# A nanobody against a pyridoxamine 5'-phosphate oxidase family protein

The target was a protein of the pyridoxamine 5'-phosphate oxidase family, from Nocardiaceae. Its binding site combined an acid-rich helical stretch with neighbouring strands and loops bearing aromatic side chains. The binder was a 121-residue nanobody with three binding loops, CDR1 to CDR3. All structures and binding effects described here were computed, and none was measured.

Target sequence: MKSLEEKQQFLSELHVGVLAVGRGDRAPFATPIWYDYTPAGTLRIWTARNSAKAKLIAAAGTFSFVVQDEQPPYKFVRAEGSVVGTTDATNAVTREIARRYVSEEEVPQYVEINEQDDYIIIEMLPERFIGIEG

Starting binder: QVQLQESGGGLVQAGGSLRLSCAASRSSISDYNMNWYRQPPGMQRELVATITRYGRINYADSVKGRFTISRDRARNTVYLQMNSLKPEDTGVYYCNALRVADDSAPPLNYWGQGTQVTVSS

Numbering runs sequentially along each chain, without an antibody scheme. At the start, the binder's framework, CDR1 and CDR2 faced the target's helical stretch around Glu105, Gln109 and Glu112, while CDR3 reached across to the target's Trp34, Trp46 and Lys53. Every swap was made in the binder, and each variant was compared with the baseline, the best design up to that point.

## The CDR3 loop and its neighbours

The first swap was Asp103Gly. The aspartate had rested against the target's Ser51 and Ala52, hydrogen bonding to the Ala52 backbone and, through its own backbone, to Lys53. The prediction was a worse binder. The variant could not be placed reliably on the target, perhaps because glycine removed an anchoring side chain and loosened the loop.

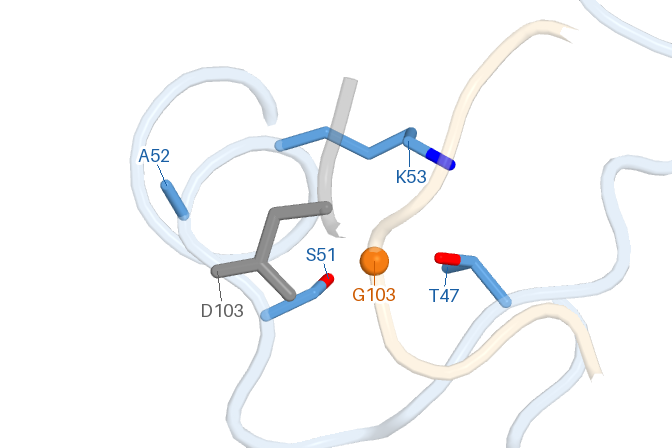
Asp103Gly laid onto the baseline pose near target Ser51, Ala52 and Lys53, with the old side chain gray, the new one orange and target residues blue. These views use one predicted model apiece and draw its polar contacts as dashes; the description keeps to bonds found in a majority of the models.

Pro107Phe replaced a proline that lay against the target's Trp46 and Tyr110, its backbone hydrogen bonded to the latter. With this swap, binding was expected to stay about flat. The pose shifted and the phenylalanine met target Pro32 instead. Binder Asp103 gained a salt bridge to target Lys53, while binder Tyr37 lost its hold on target Glu105 and Gln109. Gains and losses may have cancelled, and the baseline stood.

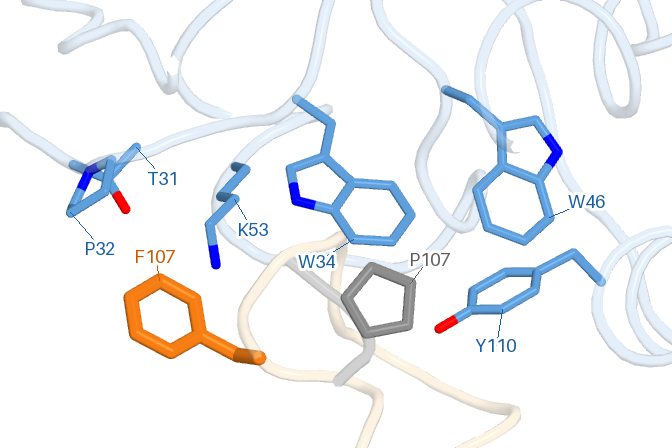
Pro107Phe with target Pro32, Trp34, Trp46 and Tyr110.

Asn58Thr/Asn96Gln/Ser104Tyr/Ala105Tyr altered CDR2 and CDR3 together. Asn58 had hydrogen bonded to target Glu112, Asn96 to Gln109, and the Ser104 backbone to Thr31, while Ala105 only grazed Thr31 and Pro32. The combination was predicted to reduce affinity. Thr58 made no lasting contact, although Gln96 and Tyr104 kept the old bonds and Tyr104 added packing against target Phe29. Tyr105 merely brushed Thr31. Losing the Glu112 bond might have contributed, but no swap could be singled out.

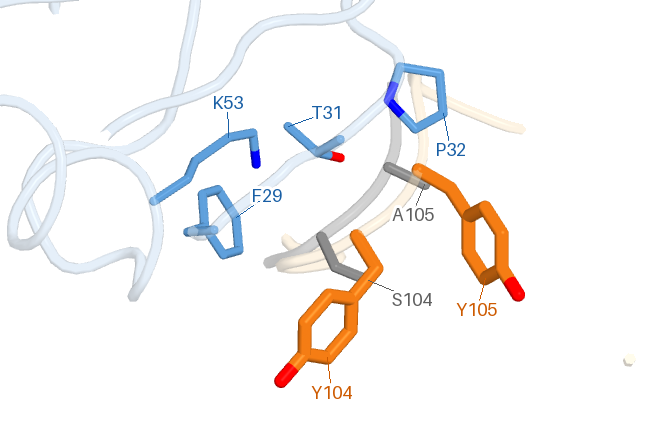
Ser104Tyr/Ala105Tyr with target Phe29, Thr31, Pro32 and Lys53.

Asp103Glu lengthened the acidic side chain that sat against the target's Ser51 and Ala52. The modelled result was a worse binder. Glutamate held no steady contact with the target. Since the charge was unchanged, the aspartate's value probably lay in its fit: an extra methylene can carry a carboxylate past its hydrogen-bonding partner.

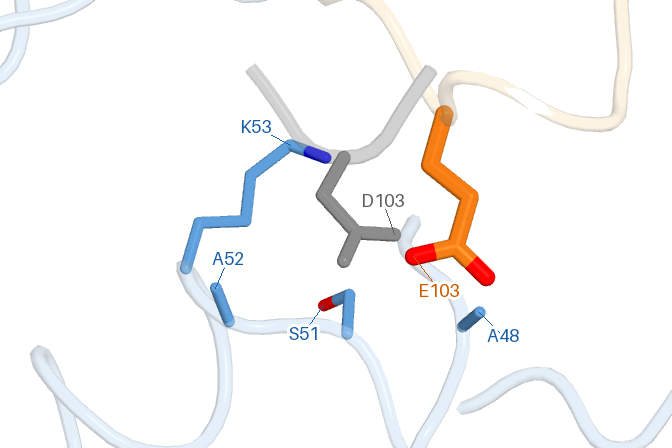
Asp103Glu with target Ala48, Ser51, Ala52 and Lys53.

## CDR1 against the helix

Asn35Asp turned an amide packed against target Gln109 into an acid of similar size. Predicted binding went down, and no dependable pose emerged. A likely reason was that the swap brought negative charge to a helix already carrying the target's Glu105, Glu106 and Glu112.

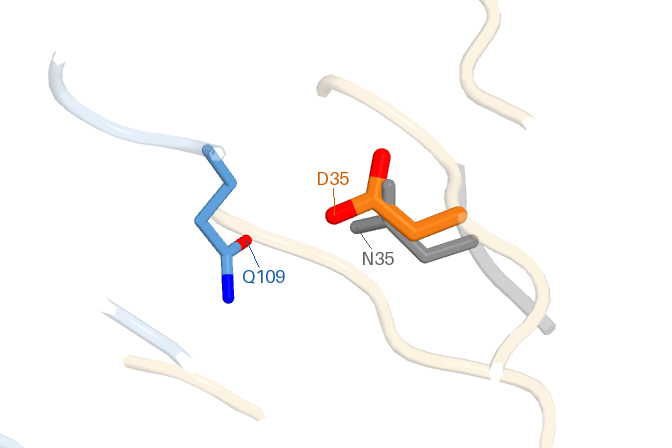
Asn35Asp beside target Gln109.

Asn35Tyr put an aromatic ring at the same contact with target Gln109. It was predicted to enhance affinity greatly, and the variant became the baseline. Tyrosine packed against Gln109 and hydrogen bonded to target Glu112. Elsewhere, binder Arg45 gained a salt bridge to target Glu105, and binder Asn109 lost its bond to target Tyr110. The broad, uncharged ring plausibly covered the helix better than a short amide could.

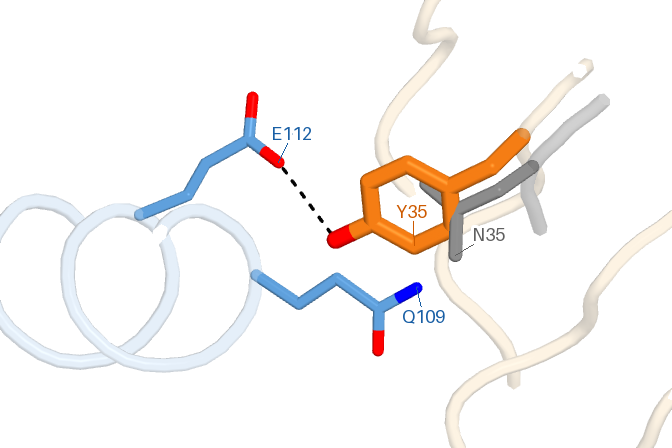
Asn35Tyr with target Gln109 and Glu112.

## Along CDR3

Val100Leu/Ala101Met/Pro107Val/Asn109Thr reworked much of the loop. In this baseline, Val100 touched target Ile113, and Ala101 had no regular partner. Pro107 lay against target Trp46 and Ile113 with a backbone bond to Tyr110, and the binder's Asn109 hydrogen bonded to target Glu106 and Gln109. The prediction was a better binder, and all four swaps were carried forward.

Leu100 reached target Trp46 as well as Ile113, whereas Met101 and Val107 made no steady contact and Thr109 only skimmed Glu106. Binder Leu47 gained packing against target Pro108, and binder Tyr35 lost its bond to target Glu112. Leucine's longer hydrophobic reach was a plausible benefit, though this variant could not separate it from the other swaps.

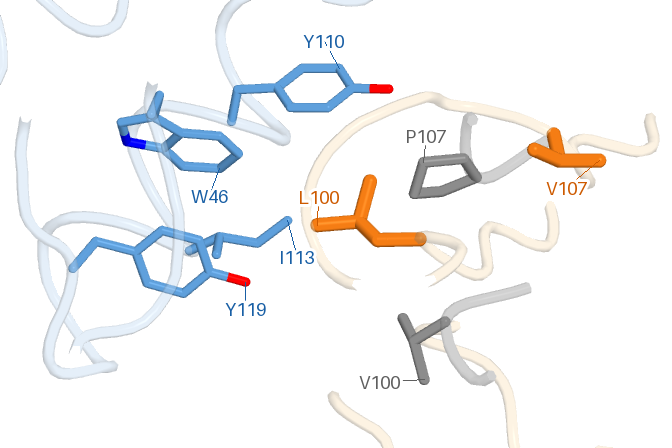
Val100Leu/Pro107Val, with the old binder laid onto the new pose, near target Trp46, Tyr110, Ile113 and Tyr119.

Leu108Val shortened a side chain that had no persistent contact with the target. Binding was computed to stay roughly level, and the baseline was unchanged. Valine made no contact either, as might be expected for a modest change away from the binding surface.

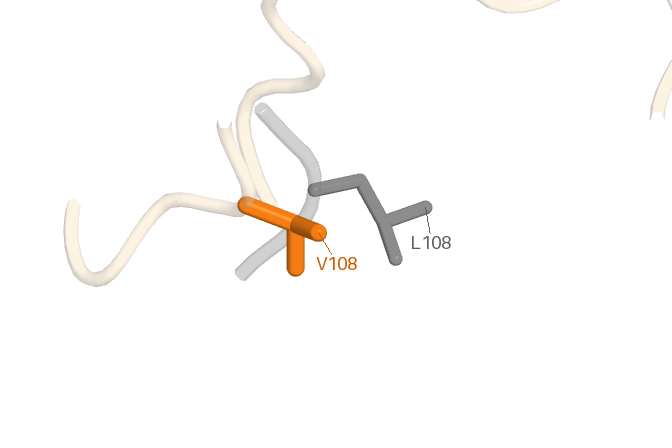
Leu108Val, with no target residue close enough to be drawn.

Asp103Pro replaced the aspartate, which now packed against target Ala48. This was predicted to reduce affinity. Proline touched target Trp46 instead, while binder Tyr37 lost its packing on target Gln109 and binder Asn58 its bond to target Gln116. Proline restricts the backbone and lacks an amide hydrogen. Together with the glycine and glutamate results, this suggested that the position needed aspartate's particular shape and hydrogen-bonding ability.

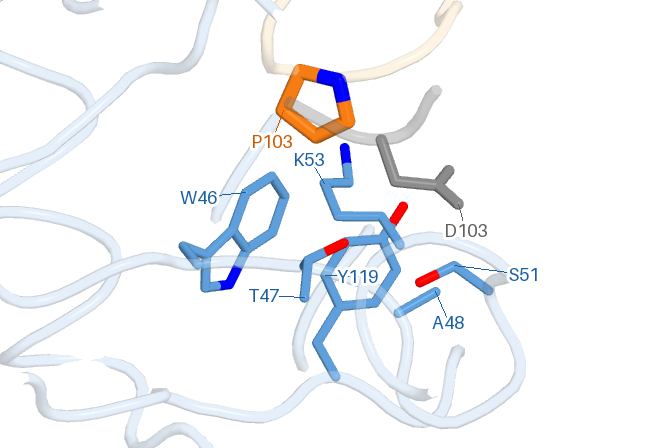
Asp103Pro with target Trp46, Thr47, Ala48 and Ser51.

Asp102Glu lengthened the neighbouring acid, whose backbone hydrogen bonded to target Lys53. The forecast was essentially no change in binding, so Asp102 stayed. Glutamate retained that bond, although binder Asn58 lost its bond to target Gln116. Side-chain length probably mattered little where the contact ran through the backbone and the charge was preserved.

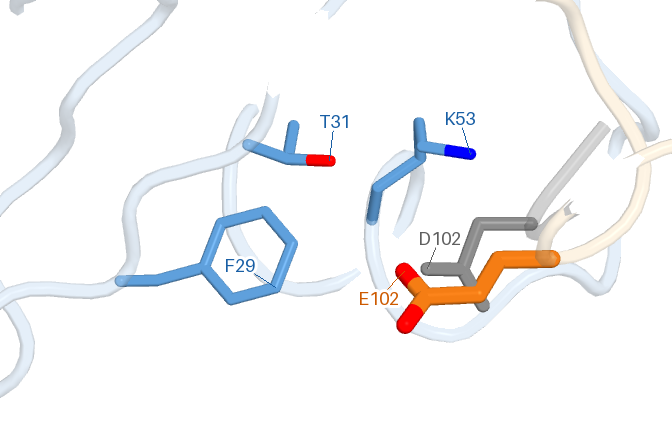
Asp102Glu with target Phe29, Thr31 and Lys53.

## The helix face and the aromatic patch

Tyr35Asn restored the starting residue in place of the ring packed on target Gln109. Predicted binding fell sharply, and the variant had no trustworthy pose. The reworked CDR3 apparently could not substitute for the tyrosine. Because the ring had already lost its bond to target Glu112, its packing seemed the likelier source of its value.

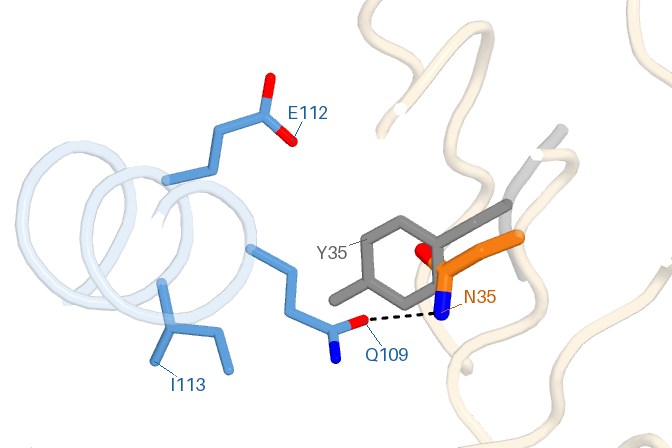
Tyr35Asn with target Gln109, Glu112 and Ile113.

Ala105Gly removed a methyl group that rested on target Trp34. The swap was predicted to enhance affinity and entered the baseline. Glycine itself only brushed the target's Pro32, Ile33 and Trp34, but other binder residues gained packing: Pro106 against target Val16, Asp103 against Ser51 and Thr50 against Glu112. Binder Leu47 lost contact with target Pro108. Glycine's small size and backbone freedom may have let the surrounding loop settle more closely.

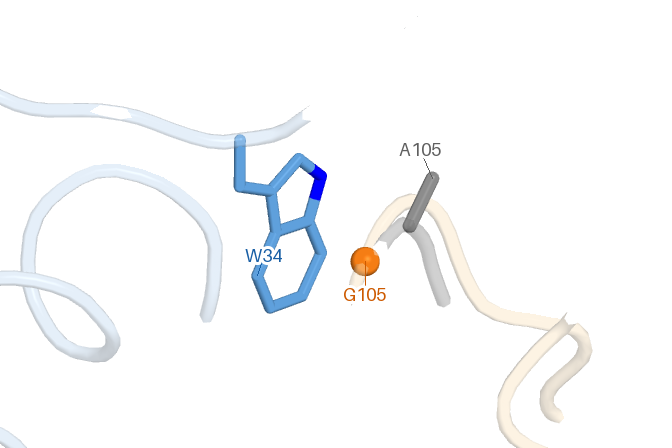
Ala105Gly beside target Trp34.

Leu100Val shortened the side chain now nestled among the target's Trp46, Ile113 and Tyr119. The model gave a far worse binder. The pose shifted, and valine touched target Ile113 and Asp117 and made a backbone bond to Tyr119, but no longer packed on either aromatic ring. Binder Tyr35 and Thr52 regained hydrogen bonds, while Arg45, Thr50 and Asn58 lost contacts with the helix. This swap isolated position 100 and suggested that leucine's reach into the aromatic patch held the loop in place.

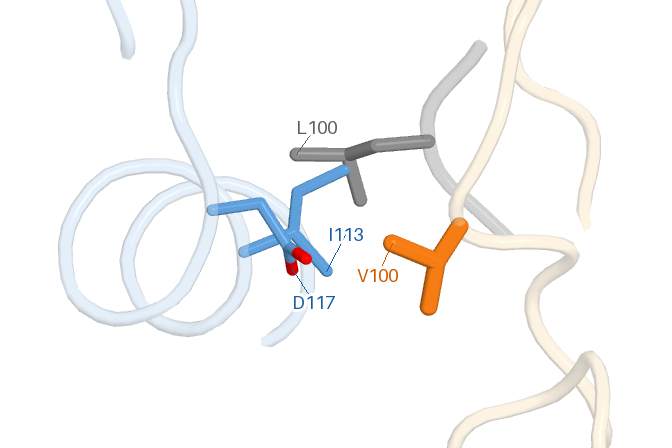
Leu100Val, with the old binder laid onto the new pose, near target Ile113 and Asp117.

Tyr35Asn was then applied to the baseline containing Gly105, where the ring still lay against target Gln109. Binding was expected to drop steeply. Asparagine hydrogen bonded to Gln109, but binder Tyr37 lost its packing and hydrogen bond at target Glu105. A polar bond to the same partner seemed a poor replacement for the ring, which may also have steadied the adjacent framework.

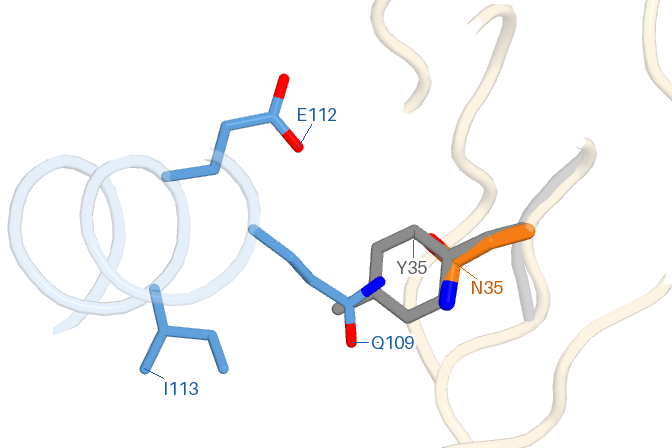
Tyr35Asn in the Gly105 background, with target Gln109, Glu112 and Ile113.

## CDR2 and the CDR3 tip

Asn58Asp added charge to a residue that packed on target Glu112 and hydrogen bonded to Gln116. It was predicted to roughly preserve affinity and was not retained. Aspartate still touched Glu112, but lost the Gln116 bond and sat close to the like charges of target Glu112 and Glu115. The contacts did not explain why this cost so little.

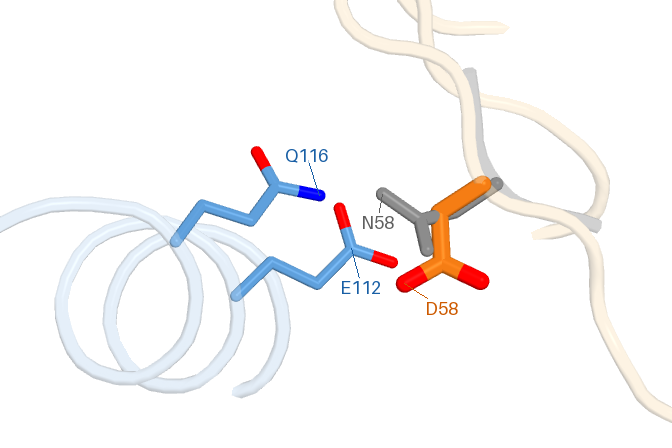
Asn58Asp with target Glu112 and Gln116.

Met101Trp enlarged a residue that only just reached target Lys53. The prediction was little change in binding, and methionine stayed. The tryptophan's backbone bonded to Lys53, with which binder Asp102 also formed a salt bridge. However, binder Leu100 lost its packing on target Tyr119, and binder Asp103 on target Ser51. The large ring found no surface of its own, and the other changes may have balanced out.

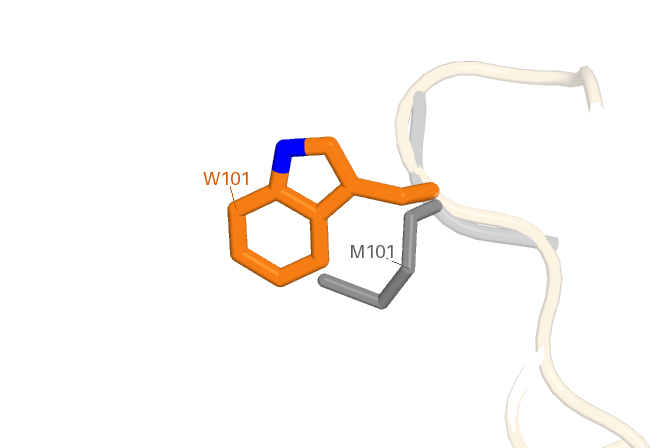
Met101Trp, with no target residue close enough to be drawn.

Asp102Val put a branched hydrophobic side chain on the residue whose backbone bonded to target Lys53. Computed binding went down by a wide margin. Valine kept no steady contact, binder Leu100 left target Trp46, and binder Asn58 lost target Glu112 and Gln116. Since glutamate had been tolerated, the position probably favored an acid near the lysine, or a side chain without valine's branching next to the backbone.

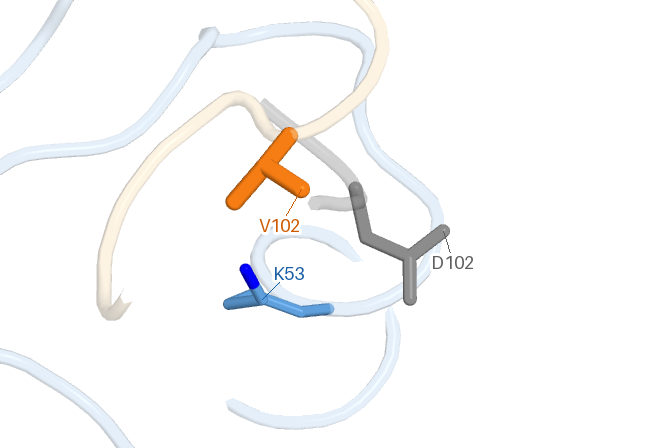
Asp102Val beside target Lys53.

Tyr35Asn/Thr50Asp/Asn96Arg/Thr109Ile changed residues facing the helix. Tyr35 had packed on target Gln109 and Asn96 had hydrogen bonded to it. Thr50 had both packed on and bonded to target Glu112, and Thr109 had grazed Glu106. The set was predicted to reduce affinity severely.

In a shifted pose, Arg96 formed a salt bridge with target Glu112 and Ile109 packed on target Gln109, while Asn35 and Asp50 barely reached Gln116. Binder Tyr37 lost its bonds to target Glu105 and Gln109. Removing Tyr35 had been very costly by itself and might have accounted for the result, so the other swaps could not be judged individually.

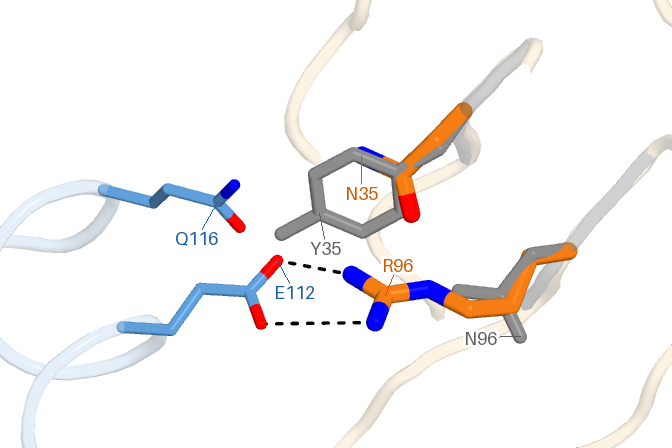
Tyr35Asn/Asn96Arg, with the old binder laid onto the new pose, near target Glu112 and Gln116.

## What the target wants from a binder

The best design carried Asn35Tyr/Val100Leu/Ala101Met/Ala105Gly/Pro107Val/Asn109Thr. It was predicted to bind far better than the start, with a confidently modelled interface.

Final binder: QVQLQESGGGLVQAGGSLRLSCAASRSSISDYNMYWYRQPPGMQRELVATITRYGRINYADSVKGRFTISRDRARNTVYLQMNSLKPEDTGVYYCNALRLMDDSGPVLTYWGQGTQVTVSS

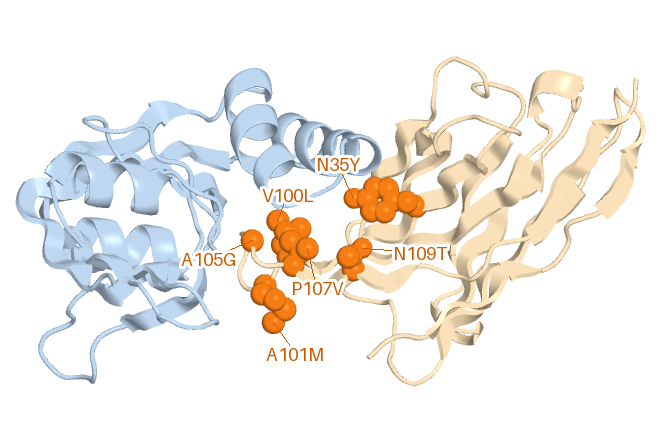
The final complex, with the target pale blue, the binder pale orange and the side chains that differ from the start as orange spheres.

Along the helix, the predictions favored tyrosine at binder position 35, lying against target Gln109. Binder Tyr37, Asn96 and Leu98 surrounded that same glutamine, Arg45 paired with target Glu105, and Thr50 and Asn58 met target Glu112. These supporting residues were seen in the modelled complex, but most were never swapped alone.

In CDR3, the predictions favored leucine at 100, long enough to span target Trp46, Ile113 and Tyr119. They also favored an acid at 102 near target Lys53, and aspartate at 103 beside target Thr47, Ala48 and Ser51. Glycine was preferred at 105, next to where binder Pro106 and Val107 finally lay against target Trp34. Positions 101 and 108 tolerated the single swaps tried.

The choices to avoid, by these predictions, were asparagine or aspartate at 35, valine at 100 or 102, and glycine, glutamate or proline at 103. Overall, the models favored well-fitted packing on the helix and aromatic patch, joined by a loop with acidic residues at its tip. New hydrogen bonds and salt bridges did not by themselves signal stronger predicted binding.